# Swapping side chains in a minibinder for a SAM-dependent methyltransferase

The target is a SAM-dependent methyltransferase from a Candidatus Woesearchaeota archaeon, or possibly one domain of it.

Target sequence: MKSKLRFISNFIKNPKEVAAISTSSRYTINKIIENIDFENAACIVEYGPGVGTITKEILENMNSDAKLICFELNQEFCKHLSDSLKDPRLVVVNDTVENLDFHLKKLKIKNIDYAFSGIPFSLIKEKNKKIIVRKTRDYLRDGGKFIVYQYSTHMKKYLRIYFNKVSINFEPRNLPPTFIMVCEKI

Starting binder: LDEIFEYFTQFELFILVGIMILHYGRTGDERDKREILEFLERAMDRNPEYREEYRWPYDYVKRQ

Backbone model:
Amino acid sequence: MKSKLRFISNFIKNPKEVAAISTSSRYTINKIIENIDFENAACIVEYGPGVGTITKEILENMNSDAKLICFELNQEFCKHLSDSLKDPRLVVVNDTVENLDFHLKKLKIKNIDYAFSGIPFSLIKEKNKKIIVRKTRDYLRDGGKFIVYQYSTHMKKYLRIYFNKVSINFEPRNLPPTFIMVCEKI
Amino acid sequence: LDEIFEYFTQFELFILVGIMILHYGRTGDERDKREILEFLERAMDRNPEYREEYRWPYDYVKRQ
């Protein structure tokens, strides 16, 4: 099992396979960002940006007055994001999303317009999934959206605890195929 | 072919589904479409706890 996971990880890191994923991820990125009214967004939060593929796309579409706050546990990814993007609208937080409220208060942010999550919720304890979803809903403005992209639909039940409006969109042109769950705070 | 269902995890199988769909998108070959649908039917039978996840690509491919 560990050797299979390492094989799949190495397969994804192969330059030829990264190129194929980039083509498919454009369809996924487009399906994610189509839910954002960038003209009227003042504050956007991203959970688990990794190397910053979606982060860069968000920054390219954001208002000059808007702010993007990224939560990333991996310190090397945090350094990479800061060094490679160099955007004054970008704030990189090297902490767990469970501390969302602490960091937003420190930044004097009262609410957020949109949140995006690509964190692997399947690796997160049920209690912590609920904490993250609840805190995200609590900080969203009315009409704000939480967009969760996963390779399964298992988060649907947790999202529906805290959001009355949850839709699922399927993007087959991704490796693996992706579910994009859009939650609106009504 | 049945060995894939014994050796691969659900995540690995779903990556394979994605690869098969991308390949079919390039070829438009009816044999590729049929292979995807048969693979997904077997995947749903073998892994019924993931039937919902497999149903989405199945319905997508069937409509093509």

All structures and binding changes here are computer predictions, not laboratory measurements.

## Tyr7Val

What happens when valine replaces tyrosine in the binder's first helix?

Computed binding holds level. Tyr7 makes a backbone hydrogen bond with target Lys4, while valine has no lasting contact, so that bond seems dispensable. The starting binder remains the template, the best design so far.

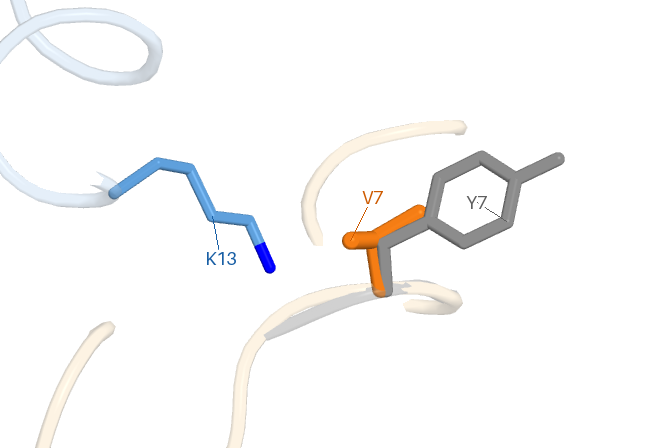
Tyr7Val near target Lys13, with the old side chain gray, the new one orange and the target's residue blue. Each close-up shows one of several predicted models, with close polar atoms joined by dashes; the description keeps to bonds found in a majority of the models.

## Phe8Leu and Glu52Arg

How does a loop leucine fare alongside a charge reversal in helix 4?

Computed binding goes down, and the candidate cannot be placed reliably. Phe8 only grazes target Lys4, but Glu52 touches target Thr153 and forms a salt bridge with Lys156. Arginine may repel that lysine, though neither swap is isolated here.

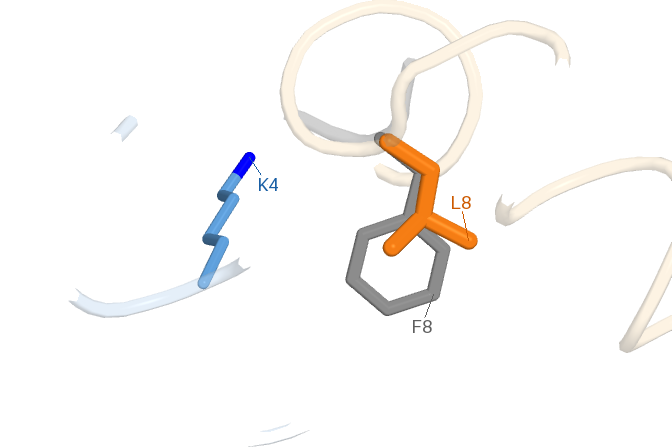
Phe8Leu overlaid on the template's pose, beside target Lys4.

## Glu52Gln

Can neutral glutamine stand in for this glutamate?

No: computed binding falls, leaving the pose uncertain. Glutamine keeps roughly the same shape but cannot form the salt bridge to target Lys156, suggesting that the charge matters. Glu52 stays.

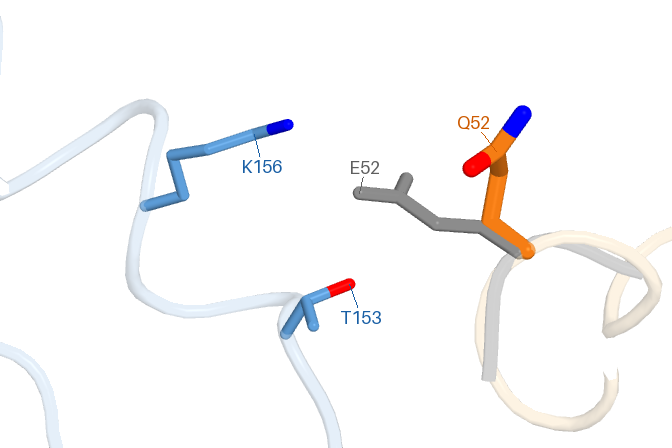
Glu52Gln overlaid on the template's pose, with target Thr153 and Lys156.

## Phe14Gln and Arg63Ser

What do glutamine in helix 2 and serine in helix 4 do together?

They raise computed binding, and this candidate becomes the template. Phe14 rests against target Pro176, Pro177 and Phe179, whereas glutamine hydrogen-bonds to the backbone of target Tyr151. The site may prefer something slimmer than a ring. Position 63 has no stable contact before or after, but its contribution cannot be excluded.

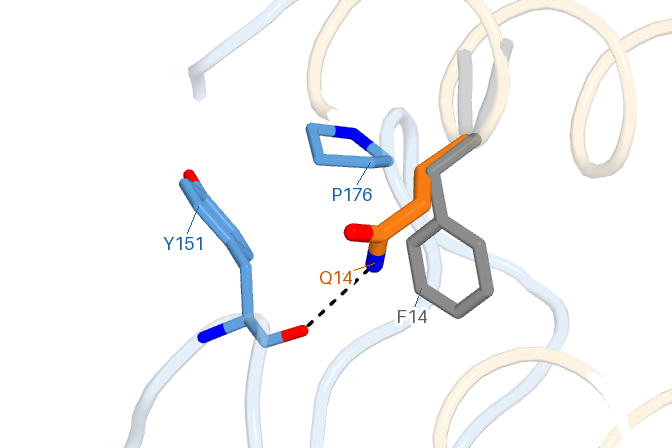
Phe14Gln with target Tyr151 and Pro176, the old binder overlaid on the new pose.

## Glu12Asp, Ile15Gln and Ile19Leu

How does helix 2 take these three swaps?

Computed binding drops sharply, with no dependable pose, so all are discarded. In the template, Ile15 meets target Pro176, Ile19 meets target Phe11 and Leu175, and Glu12 has no regular partner. Polar glutamine may suit this hydrophobic surface poorly, although the other swaps could share the blame.

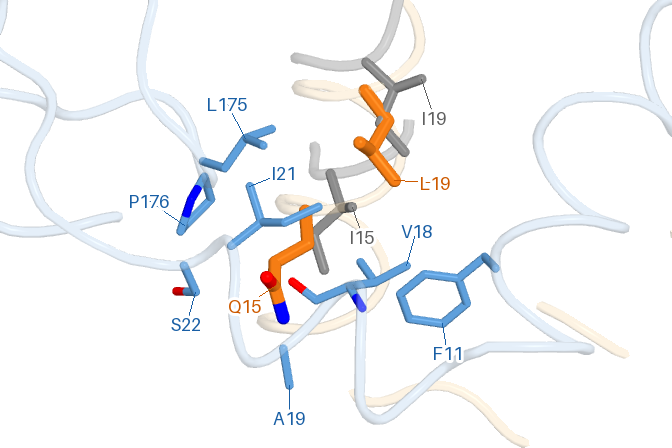
Ile19Leu and Ile15Gln amid target residues including Phe11, Ile21, Leu175 and Pro176.

## Arg26Lys, Glu53Arg and Tyr60Trp

What follows from lysine in helix 2, plus a reversed charge and a larger ring in helix 4?

Computed binding goes far down, and no trustworthy pose emerges. The template's Glu53 lies against target Ser152 and Phe179 and hydrogen-bonds to the Thr153 backbone. Its Tyr60 covers target Phe170 and Pro172, while Arg26 has no lasting contact. Either bulkier residue in helix 4 might crowd its site.

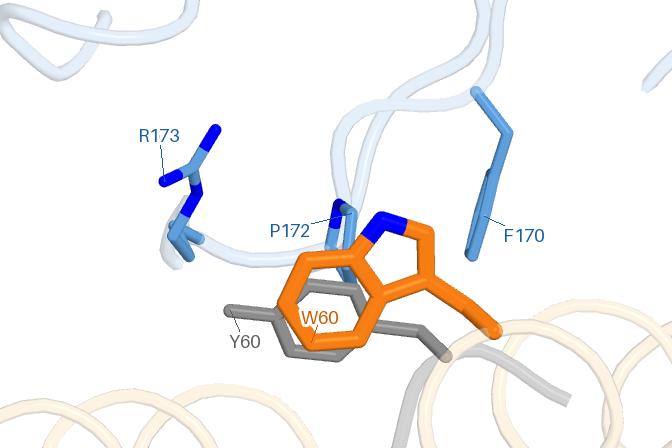
Tyr60Trp beside target Phe170, Pro172 and Arg173.

## Phe8Leu, His23Asn and Trp56Tyr

What if the loop, helix 2 and helix 4 each receive a smaller side chain?

Computed binding declines, and the template stands. Tyr56 keeps tryptophan's partners, target Ile168, Phe170 and Phe179, but the binder shifts. Position 8 moves from target Ile8 to Ser9 and Lys13, and Gln14 loses its hydrogen bond to the target backbone. New links from helix 1 to target Arg6, Ser9 and Asn10 apparently fail to compensate.

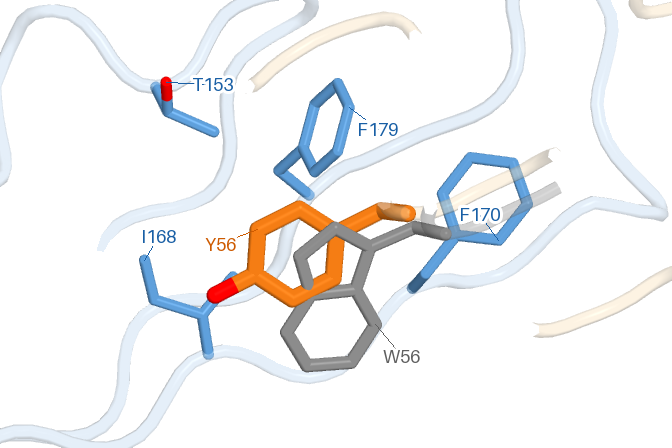
Trp56Tyr with target Thr153, Ile168, Phe170 and Phe179.

## Tyr60Phe

Does removing this helix 4 hydroxyl make a difference?

Yes, computed binding goes down, so tyrosine stays. Both rings lie against target Phe170 and Pro172, leaving the hydroxyl's apparent value unexplained by the contacts.

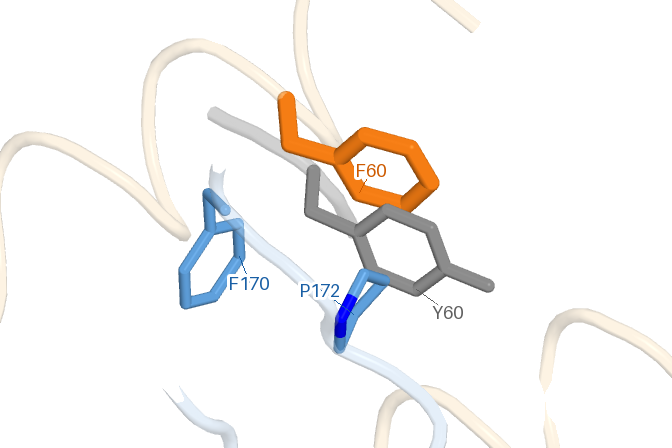
Tyr60Phe beside target Phe170 and Pro172.

## Pro57Tyr

What comes of trading a helix 4 proline for tyrosine?

Computed binding goes up, and the swap joins the template. Proline touches only target Phe170, while tyrosine also reaches Pro177 and Phe179. The ring probably covers this hydrophobic patch more fully, and removing proline may steady the helix. The gain comes despite binder Ile21 losing touch with target Pro172.

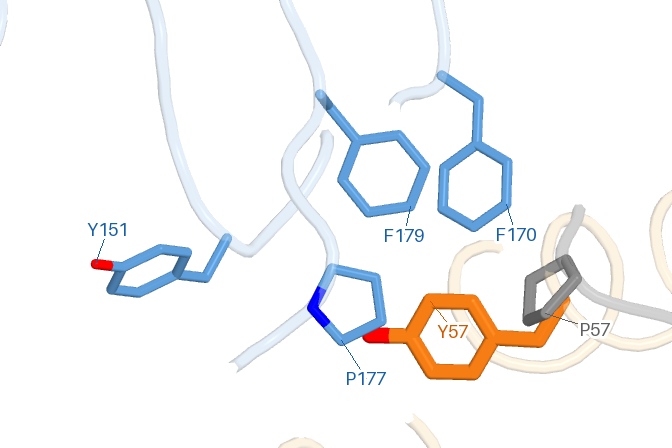
Pro57Tyr among target Tyr151, Phe170, Pro177 and Phe179.

## Glu35Ser

Does removing a charge from helix 3 matter?

Computed binding barely moves, probably because neither side chain consistently touches the target. The template keeps glutamate.

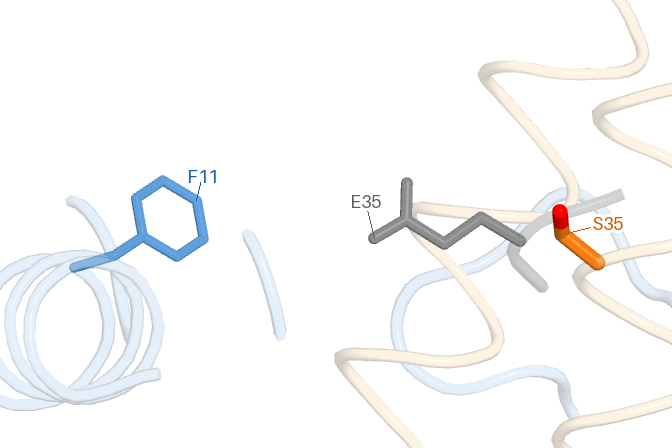
Glu35Ser, shown with target Phe11.

## Gly18Val and His23Trp

How does added bulk in helix 2 fare?

Computed binding plunges, and the candidate has no reliable placement. Gly18 just brushes target Leu175 and Pro177, while His23 has no stable partner. There may be too little room for valine, though tryptophan could also interfere. Neither is kept.

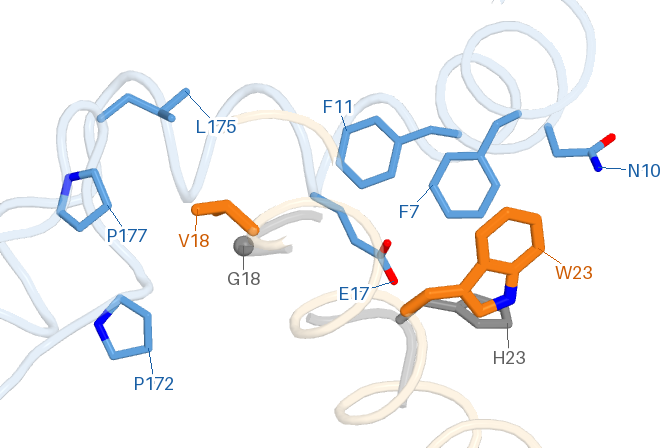
Gly18Val and His23Trp with target residues including Phe11, Leu175 and Pro177.

## Leu1Pro and Gln14Leu

What results from proline at the binder's tip and leucine in helix 2?

Computed binding is about the same, and the template is unchanged. Position 1 loses a faint contact with target Phe7, and Glu52 no longer rests on target Thr153. Leu14 still touches target Pro176 but cannot hydrogen-bond to Tyr151 as glutamine does. That bond therefore looks optional, and the earlier gain may owe more to removing phenylalanine.

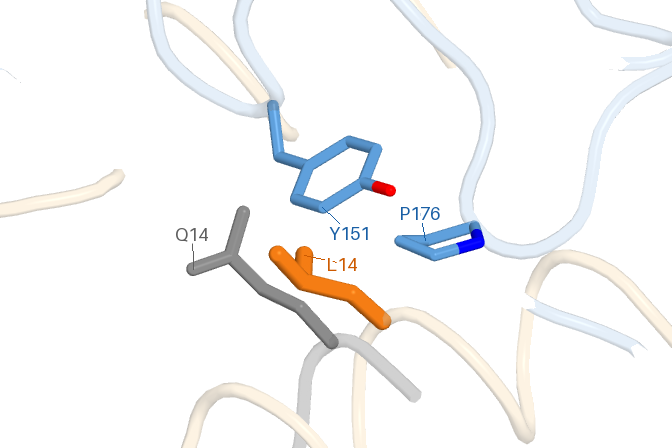
Gln14Leu beside target Tyr151 and Pro176.

## Tyr7Val, Ile19Ala and Ile36Thr

What does trimming a side chain in each of the first three helices do?

Computed binding rises, and all three swaps enter the template. Ile19 touches target Ile12 and Leu175, whereas alanine keeps only Ile12. Val7 gives up the bond to target Lys4, and position 36 stays out of contact. Tyr7Val alone is neutral in the starting binder, which points toward the other swaps, but the contacts do not explain the gain.

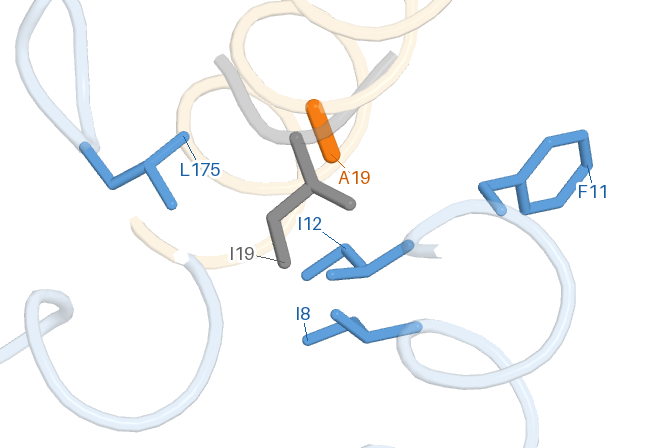
Ile19Ala among target Ile8, Phe11, Ile12 and Leu175.

## Glu53Asp, Tyr57Leu and Tyr60Leu

How does helix 4 respond to a shorter acid and two leucines?

Computed binding falls steeply, without a credible pose, and the swaps are dropped. The template's two tyrosines together span target Phe170, Pro172, Pro177 and Phe179, and its Glu53 hydrogen-bonds to target Thr153. Leucines probably cannot match the broad ring surfaces, though aspartate's share is unknown.

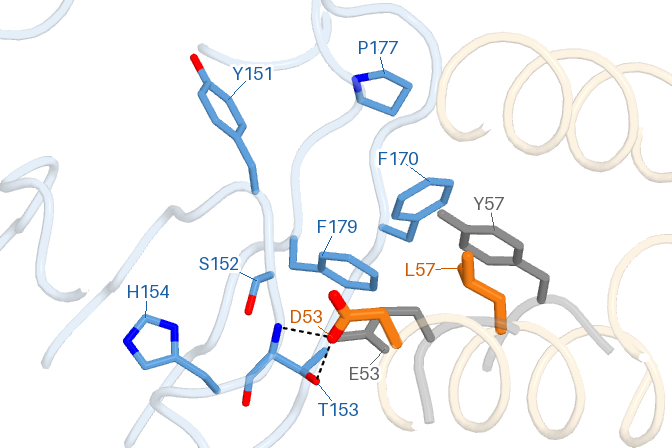
Glu53Asp and Tyr57Leu with target residues including Thr153, Phe170, Pro177 and Phe179.

## Ile4Leu

Does moving a side-chain branch in helix 1 change anything?

Computed binding stays level. Leucine loses isoleucine's contact with target Phe7, which suggests that it contributes little. Ile4 is retained.

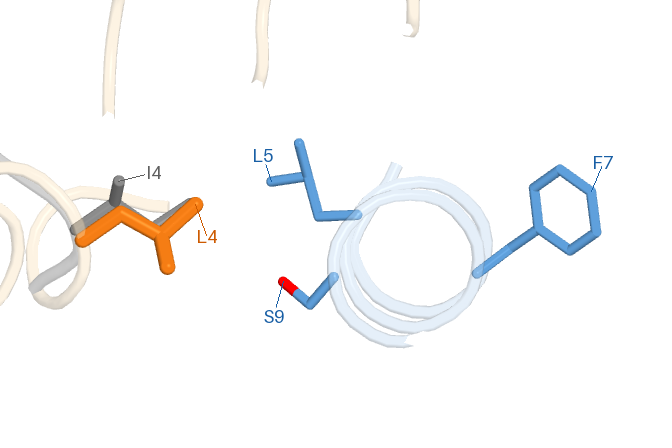
Ile4Leu near target Leu5, Phe7 and Ser9.

## Tyr57Phe

Is phenylalanine equivalent to tyrosine at this helix 4 position?

No, it lowers computed binding, so Tyr57 remains. Either ring meets target Phe170, Pro177 and Phe179. As at position 60, the contacts give no reason for the preference.

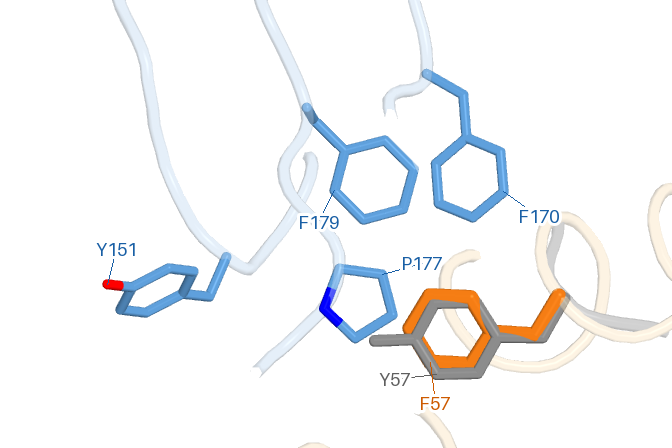
Tyr57Phe among target Tyr151, Phe170, Pro177 and Phe179.

## Glu53Ala

What happens when this helix 4 glutamate shrinks to alanine?

Computed binding is essentially unchanged, and the template keeps glutamate. Alanine still touches target Phe179 but loses Ser152 and the hydrogen bonds to Thr153, while binder Tyr50 picks up the Ser152 contact. The earlier steep drops involving position 53 thus probably reflect the incoming residues or accompanying swaps more than lost hydrogen bonds.

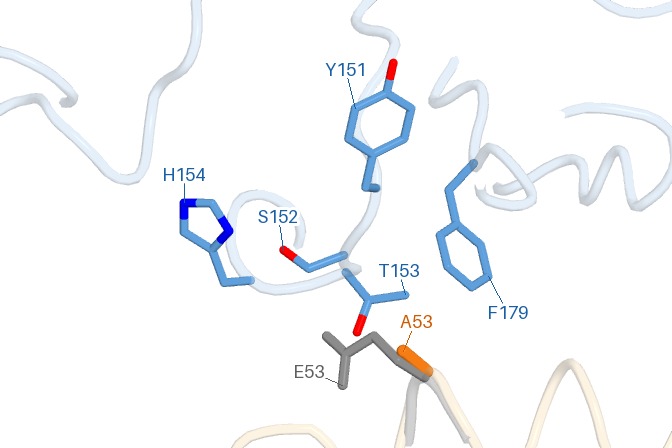
Glu53Ala with target Tyr151, Ser152, Thr153, His154 and Phe179.

## His23Asn

What does this helix 2 swap do on its own?

It leaves computed binding about where it is, and is not adopted. Unlike histidine, asparagine touches target Ile12 and hydrogen-bonds to the Lys13 backbone, and binder Leu22 gains contact with target Ile21. Extra contacts need not bring a predicted gain.

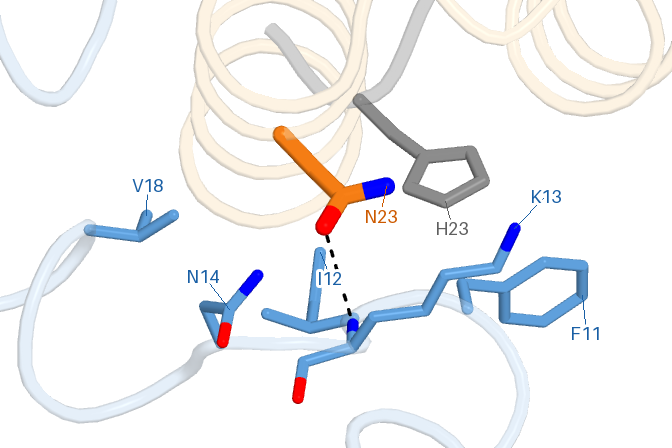
His23Asn near target Phe11, Ile12, Lys13, Asn14 and Val18.

## What this target wants

The best design carries Tyr7Val, Phe14Gln, Ile19Ala, Ile36Thr, Pro57Tyr and Arg63Ser. Its computed binding is far above the starting binder's, and its interface is confidently predicted.

Final binder: LDEIFEVFTQFELQILVGAMILHYGRTGDERDKRETLEFLERAMDRNPEYREEYRWYYDYVKSQ

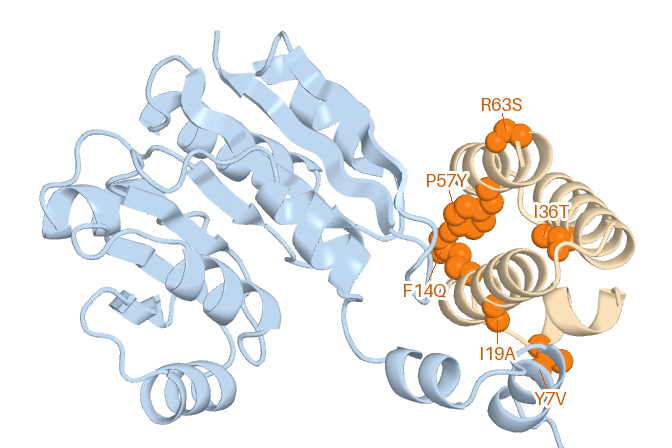
The final complex, with the target pale blue, the binder pale orange and side chains changed from the start as orange spheres.

The predictions favor an aromatic face on helix 4, with Trp56, Tyr57 and Tyr60 covering target Ile168, Phe170, Pro172, Pro177 and Phe179. Tyrosine outperforms phenylalanine at both 57 and 60. They also favor a negative charge at binder position 52, opposite target Lys156, whereas position 53 tolerates alanine.

In helix 2, the modelled binder sets hydrophobic Phe11, Ile15 and Leu22 against the target loop around Leu175 and Pro176, with Leu16 and Met20 against target Phe11. Glutamine or leucine serves at binder position 14, and the best design keeps 18 and 19 small.

The predictions argue against neutralizing Glu52 or removing the hydroxyl from Tyr57 or Tyr60. Less certainly, since these swaps come only in combinations, they discourage a polar residue at 15, bulk at 18, arginine at 52 or 53, and leucines in place of the helix 4 rings.